Nanobody replacements against an HxlR family regulator

The starting design is a 118-residue nanobody, modelled against an HxlR family transcriptional regulator from Mycobacteriales. All structures and binding outcomes here are computed predictions, not measurements.

Target sequence: MNSHCEPFVADCQLRLATDLVAHAWDPVVLSALRAGPRRRRELLAGIGGISDKVFSQALTRLRASGLIDRADDNARGVIYQLTDLGASLANGPLAALAQWAAENGNAVRTAQEHYSSRAAASGERLVASTARK

Starting nanobody: QVKLEESGGGLVQAGGSLRLSCAASGSVSLIKNMGWFRQAPGKEREFVADIRKSNGQTYYADSVKGRFTIYRDNYKNTVYLQMNSLKPEDTAVYYCNALNSVDMKYYWGQGTQVTVSS

Here is the predicted structure of the unmutated complex.
Amino acid sequence: MNSHCEPFVADCQLRLATDLVAHAWDPVVLSALRAGPRRRRELLAGIGGISDKVFSQALTRLRASGLIDRADDNARGVIYQLTDLGASLANGPLAALAQWAAENGNAVRTAQEHYSSRAAASGERLVASTARK
Amino acid sequence: QVKLEESGGGLVQAGGSLRLSCAASGSVSLIKNMGWFRQAPGKEREFVADIRKSNGQTYYADSVKGRFTIYRDNYKNTVYLQMNSLKPEDTAVYYCNALNSVDMKYYWGQGTQVTVSS
């Protein structure tokens, strides 16, 4: 978009919020830190299923947005924790989103499966996603 | 520089209670949060509880939720850890810590021993 806040475009504040969690692992890292400060190794192991490289990229993005702190523990390594801003995001809207998903995720998956089955059965091609950089 | 002094450790029977104290001195205006970690023999130091200076929000390790309460005395730059329903597995050296908001380093106290006998 040439202007993110043009009058006929969605609220710029909503776009800012969704951009903060656009990478799938970022909200997962924030959620994991709701239990308090964690060493990098503990956090990586506790999340599971994420590569070290992808995890490092998530940490970099979250620090850049002011959502987590990286604290130096001298010879003991580093500890990550939520900032006040990060905690407000993680304990408020992300927690609410996670609760909604827990309550409604099966309904969403069912609808997606039915749509895919009907599209395949009818021989209709879904319009190819025009992925742009 | 932040200096931290713990007190209140000791020997207690399982099911009992203790209150730990941690007094901060020095550059206390730069403290972002204060909290407690513990280390049992042969194990790594693990998180217990944390409290934020700005809004008083608290965080707890799952193993202590519902049994331990961290709180702060706003006038004395002191945090407390009320430990109830103590178990033998709570036996450890308890360390107070503080995060300095300027250098982003953790500062540690000397530790206080808590021993829970069965």

Numbering runs sequentially along each chain, not by an antibody scheme. The nanobody's CDR3 lies along an acidic target strand, where binder Met104 and Tyr106 hydrogen-bond to Asp72, backbone to backbone. Binder Lys32 pairs with target Asp69, Asn33 bonds to target Gln81, and Arg52 and Ser54 meet target Asp84. Framework residues Phe37 and Phe47 cover target Ile79, Gly36 and Pro37.

Each mutant is compared with the parent, the best design so far. Replacements are always in the binder.

1. Q: What does Y106E do in CDR3? A: The mutant ranks far lower, and the parent stays. Tyr106 packs against target Ala71 and Ile79 and bonds to Gln81. Glutamate yields no reliable pose, perhaps because it trades that packing for a negative charge near target Asp72 and Asp73.

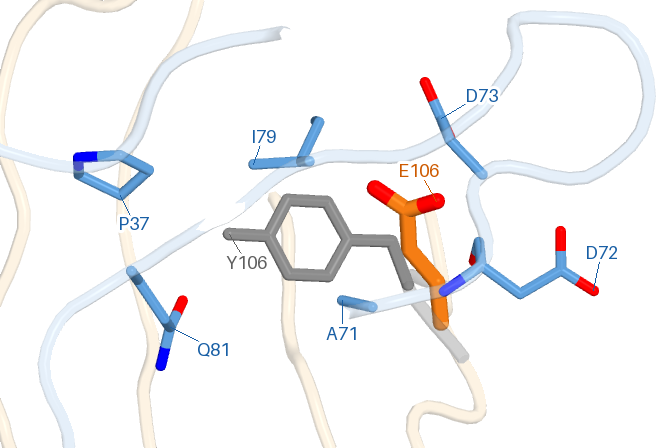
Y106E overlaid on the parent's pose, with the old side chain gray, the new one orange and target residues, including Ala71 and Ile79, blue. These views use one predicted model apiece and draw its polar contacts as dashes; the text follows the consensus of the predictions, so the two can differ.

2. Q: How do S54L and Y106K fare together? A: They rank far lower and are dropped. No dependable pose emerges. Leucine lacks the hydroxyl with which Ser54 can bond to target Asp84, and lysine puts a charge where tyrosine covers target Ile79. Either could be responsible.

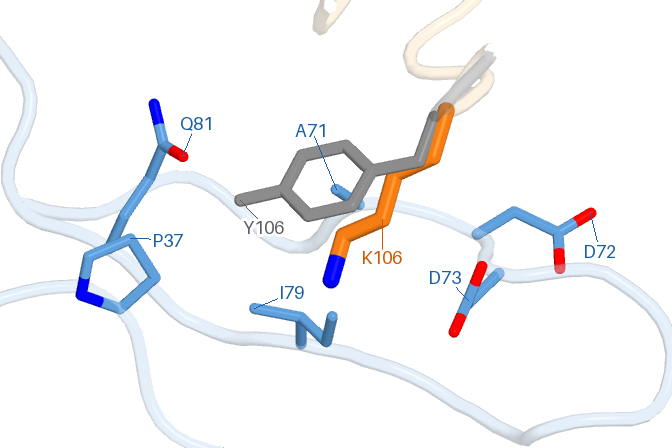
Y106K overlaid on the parent's pose, near target Ala71, Asp72 and Ile79.

3. Q: What comes of Q57M with Y106L? A: This mutant ranks higher and becomes the parent. Gln57 has no steady contact, while Met57 grazes target Ala87 and Asn91. Leu106 gives up the bond to target Gln81, but keeps the backbone bond and the packing on Ala71 and Ile79, and adds Asp73. Nonpolar side chains plausibly suit both spots, though neither replacement can take sole credit.

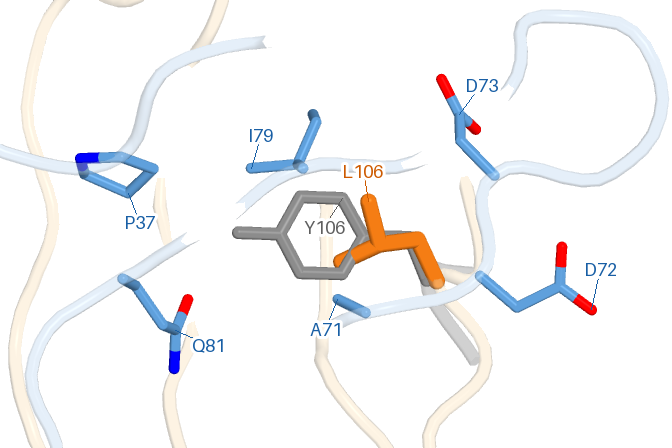
Y106L beside target Ala71, Asp73, Ile79 and Gln81.

4. Q: What happens with S54H and M104E? A: The pair ranks far lower and is discarded. His54 still bonds to target Asp84. Glu104 forms a salt bridge with target Arg63, but Met104's packing on Asp69 and backbone bond to Asp72 vanish. Binder Lys105 and Leu106 also lose packing on that strand, while Glu46 comes near the like charge of target Glu42. New contacts, including some at target Pro37 and Arg39, apparently cannot make up for a loosened CDR3.

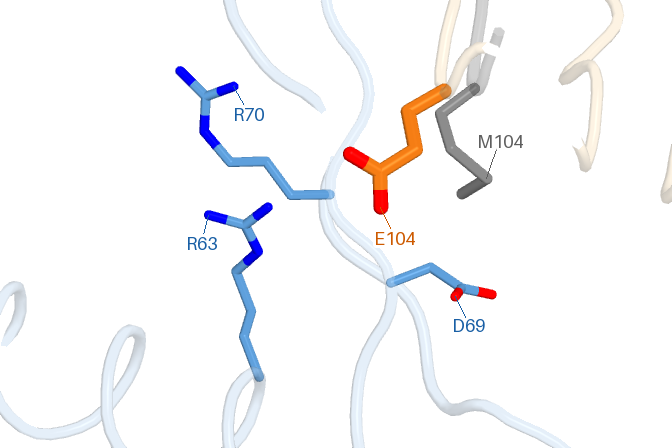
M104E with target Arg63, Asp69 and Arg70.

5. Q: What is the effect of Y59F in CDR2? A: It ranks higher, so Phe59 is carried forward. Both rings rest on target Gly36, and the contacts do not explain the gain. Possibly this spot favors a flat ring and has no use for a hydroxyl.

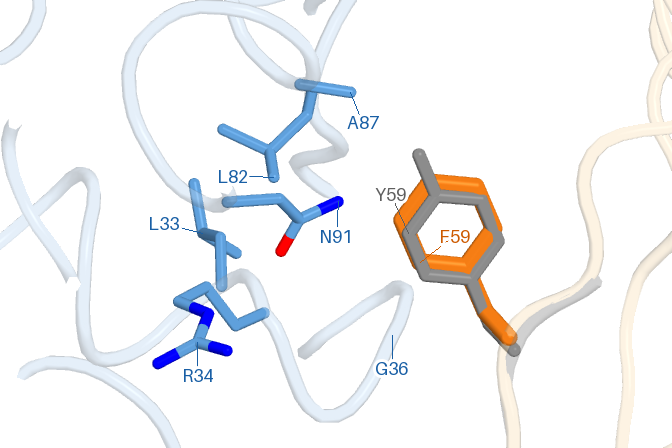
Y59F near target Leu33, Arg34 and Gly36.

6. Q: Where does L99H place? A: Far lower than the parent, which is kept. Leu99 packs against target Ala71, whereas the histidine mutant has no trustworthy pose. A polar ring may be a poor partner for alanine's methyl group.

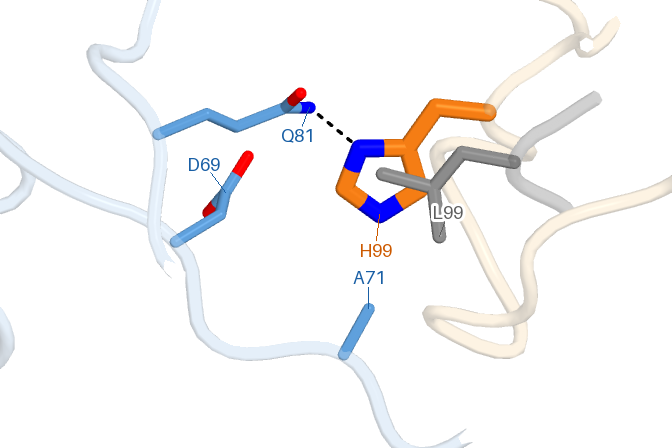
L99H with target Asp69, Ala71 and Gln81.

7. Q: What follows from R52L and F59L? A: The mutant ranks far lower and is set aside, with its pose uncertain. Leucine cannot reproduce Arg52's salt bridge to target Asp84 or its hydrogen bond to the Leu82 backbone. The ring over target Gly36 goes too, so the costs cannot be separated.

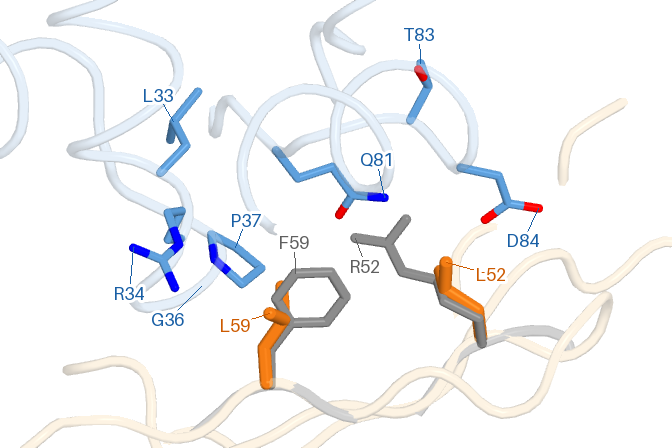
F59L and R52L overlaid on the parent's pose, near target Gly36 and Asp84.

8. Q: How does M104K compare? A: It ranks far lower, leaving Met104 in place. A positive charge might seem to suit target Asp69, yet no convincing pose results. Methionine's uncharged packing may matter more, particularly as binder Lys32 already pairs with that aspartate.

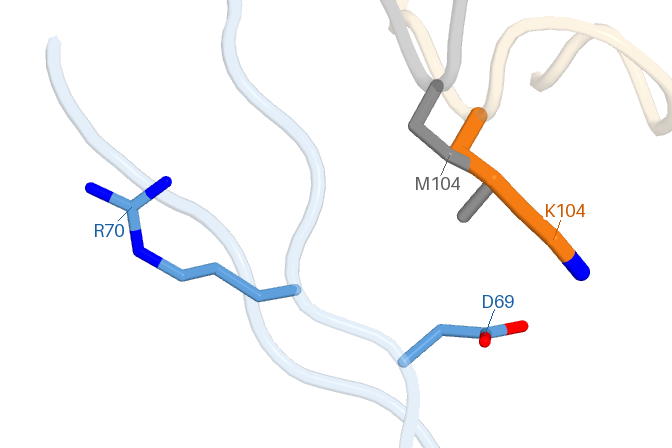
M104K beside target Asp69 and Arg70.

9. Q: What does L106R bring? A: A lower rank, so leucine stays. Arg106 keeps target Ile79 and the backbone bond to Asp72, and adds packing on Pro37 and hydrogen bonds with Asn74 and Gln81. However, it leaves Ala71 and Asp73, and binder Lys105 slips off Asp72. Close packing along the strand seems worth more than extra polar contacts.

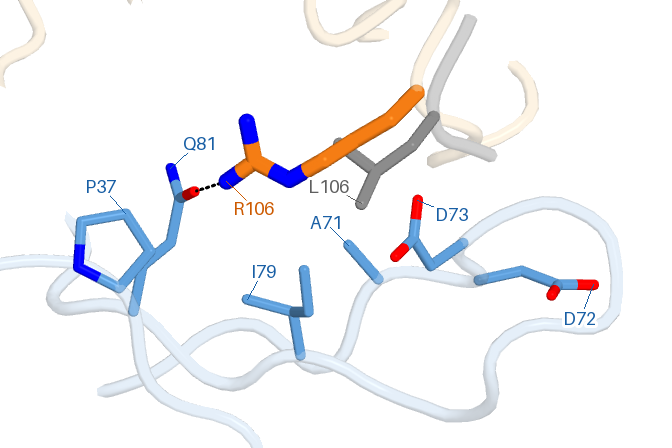
L106R among target Pro37, Ala71, Ile79 and Gln81.

10. Q: How does N33A in CDR1 turn out? A: The mutant ranks lower and is not kept. Asn33's hydrogen bond to target Gln81 disappears, and alanine makes no steady contact. Binder Leu99 also loses target Ala71, suggesting that the asparagine helps seat CDR3.

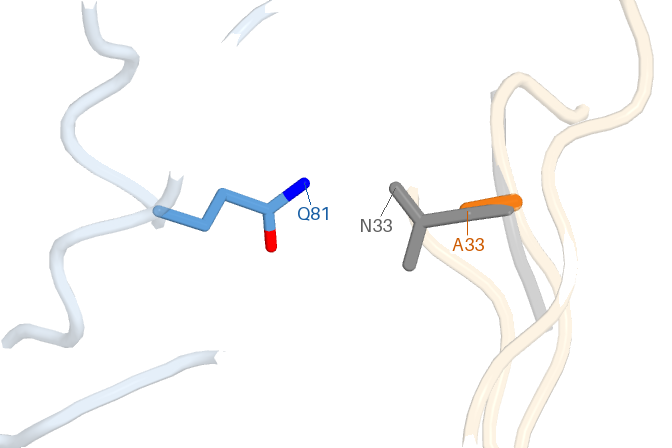
N33A opposite target Gln81.

11. Q: What about F59S with L99R? A: Together they rank far lower, and the parent stands. Serine removes the ring from target Gly36, and arginine brings a long, charged side chain to Ala71. With no reliable pose, lost nonpolar packing at either site is only a plausible cause.

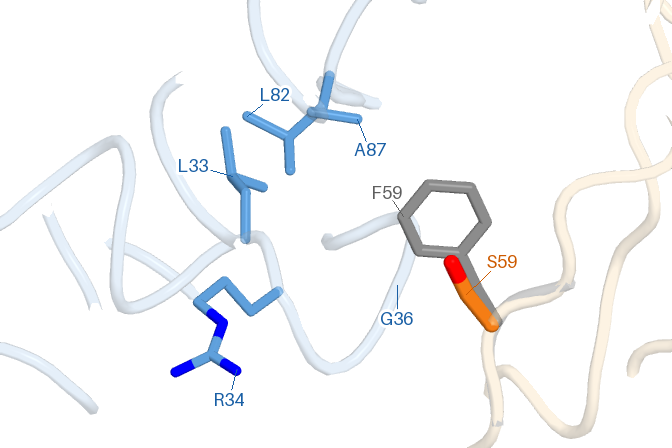
F59S overlaid on the parent's pose, near target Arg34 and Gly36.

12. Q: What results from F59Y and L106Y? A: Restoring both tyrosines ranks far lower, so Phe59 and Leu106 remain. Tyr106 regains its bond to target Gln81 and touches Pro37, but leaves Asp73. Tyr59 shifts from target Gly36 to Ala87, which binder Met57 loses. Binder Glu44's salt bridge to target Arg41 and Leu99's packing on Ala71 also go. The larger side chains may shift how the whole nanobody sits.

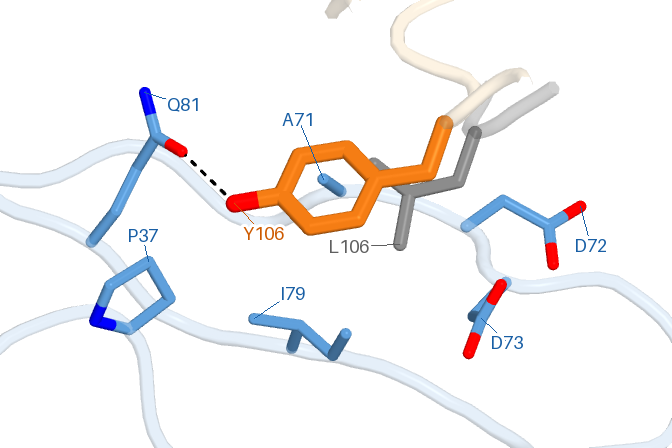
L106Y among target Pro37, Ala71, Ile79 and Gln81.

13. Q: How do D50N and S54T perform? A: They rank far lower, and neither is adopted. Asp50 has no steady contact, and Asn50 merely brushes target Pro37. Thr54 preserves the bond to target Asp84. These contacts leave so large a drop unexplained.

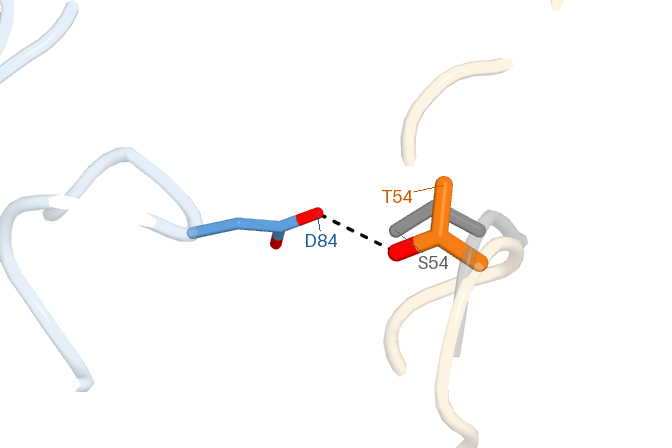
S54T beside target Asp84.

14. Q: Where do S54N and M104H land? A: Far lower, leaving the parent unchanged. Asn54 only skims target Asp84, without serine's hydrogen bond. His104 retains the backbone bond to target Asp72 but no longer packs on Asp69. Either loss could contribute.

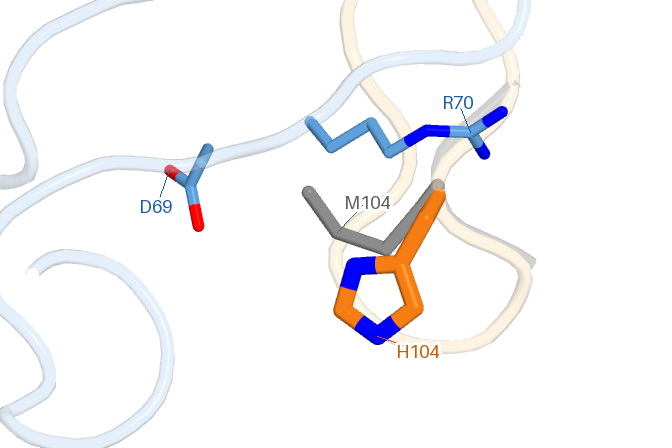
M104H near target Asp69 and Arg70.

15. Q: What do R52T and L106N do? A: This mutant ranks far lower and is dropped, with no clear pose. Threonine is short and uncharged, so it cannot make arginine's salt bridge to target Asp84. Asparagine resembles leucine in size but is polar, probably a poor match for target Ala71 and Ile79.

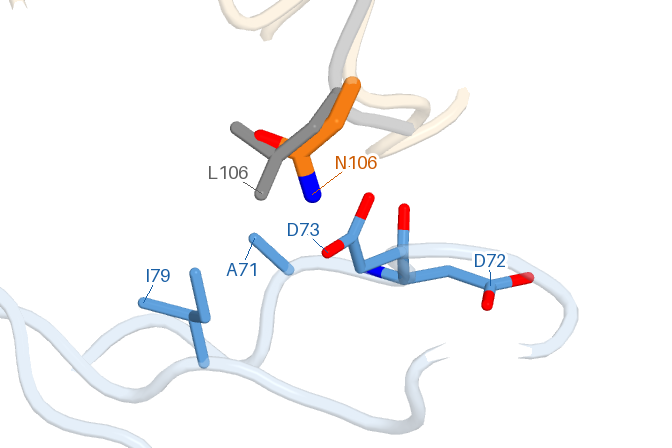
L106N overlaid on the parent's pose, near target Ala71 and Ile79.

16. Q: How does K105S with L106E fare? A: The rank is far lower, so the parent is retained. Its Lys105 packs on target Asp72, and serine removes both that reach and the positive charge. As in mutant 1, Glu106 comes with an unresolved pose, so the glutamate alone may account for the result.

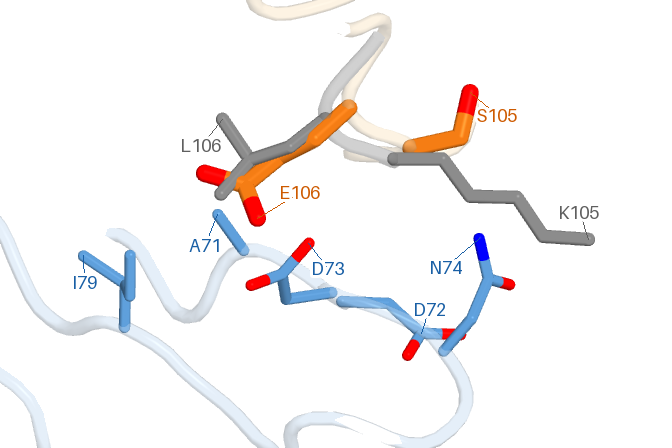
L106E and K105S overlaid on the parent's pose, near target Asp72, Asp73 and Ile79.

17. Q: What is the outcome of S54K with M104H? A: It ranks lower and is not carried forward. Lys54 hardly reaches target Asp84. His104 again keeps its backbone bond but loses target Asp69, and binder Lys105 comes off Asp72. The drop is smaller than in mutant 14, which differs only at position 54. Lysine's charge may suit target Asp84 better than asparagine does, although no salt bridge appears.

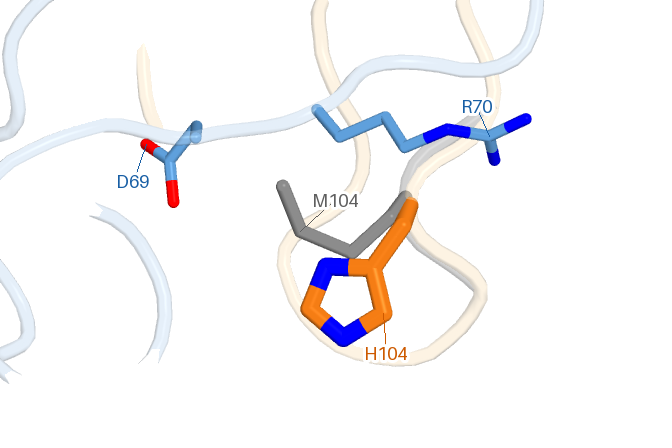
M104H with target Asp69 and Arg70.

The best design overall is mutant 5, carrying Q57M, Y59F and Y106L. It ranks higher than the start, and its interface is predicted with confidence.

Final nanobody: QVKLEESGGGLVQAGGSLRLSCAASGSVSLIKNMGWFRQAPGKEREFVADIRKSNGMTFYADSVKGRFTIYRDNYKNTVYLQMNSLKPEDTAVYYCNALNSVDMKLYWGQGTQVTVSS

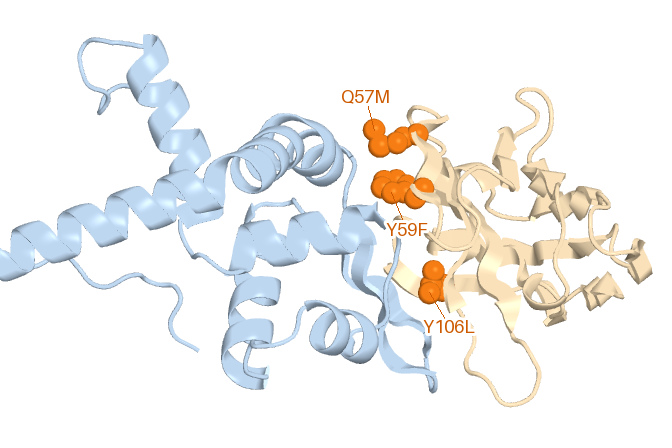
The final complex, with the target pale blue, the binder pale orange and side chains that differ from the start as orange spheres.

On this target, the predictions favor a CDR3 that follows the strand around Asp72, bonding through its backbone and packing with nonpolar side chains. That means binder Leu99 on target Ala71, Met104 on Asp69, and Leu106 on Ala71 and Ile79. They also favor Phe59 over target Gly36 and binder Asn33 as a hydrogen-bond partner for Gln81. Keeping Arg52 and Ser54 at target Asp84, Lys105 at Asp72 and Met57 near Ala87 fits the results, though none of these positions is varied alone.

The predictions argue against charged or polar side chains at binder positions 99, 104 and 106, above all glutamate at 106. Even beside the target's acidic residues, a positive charge does not make up for the packing it replaces.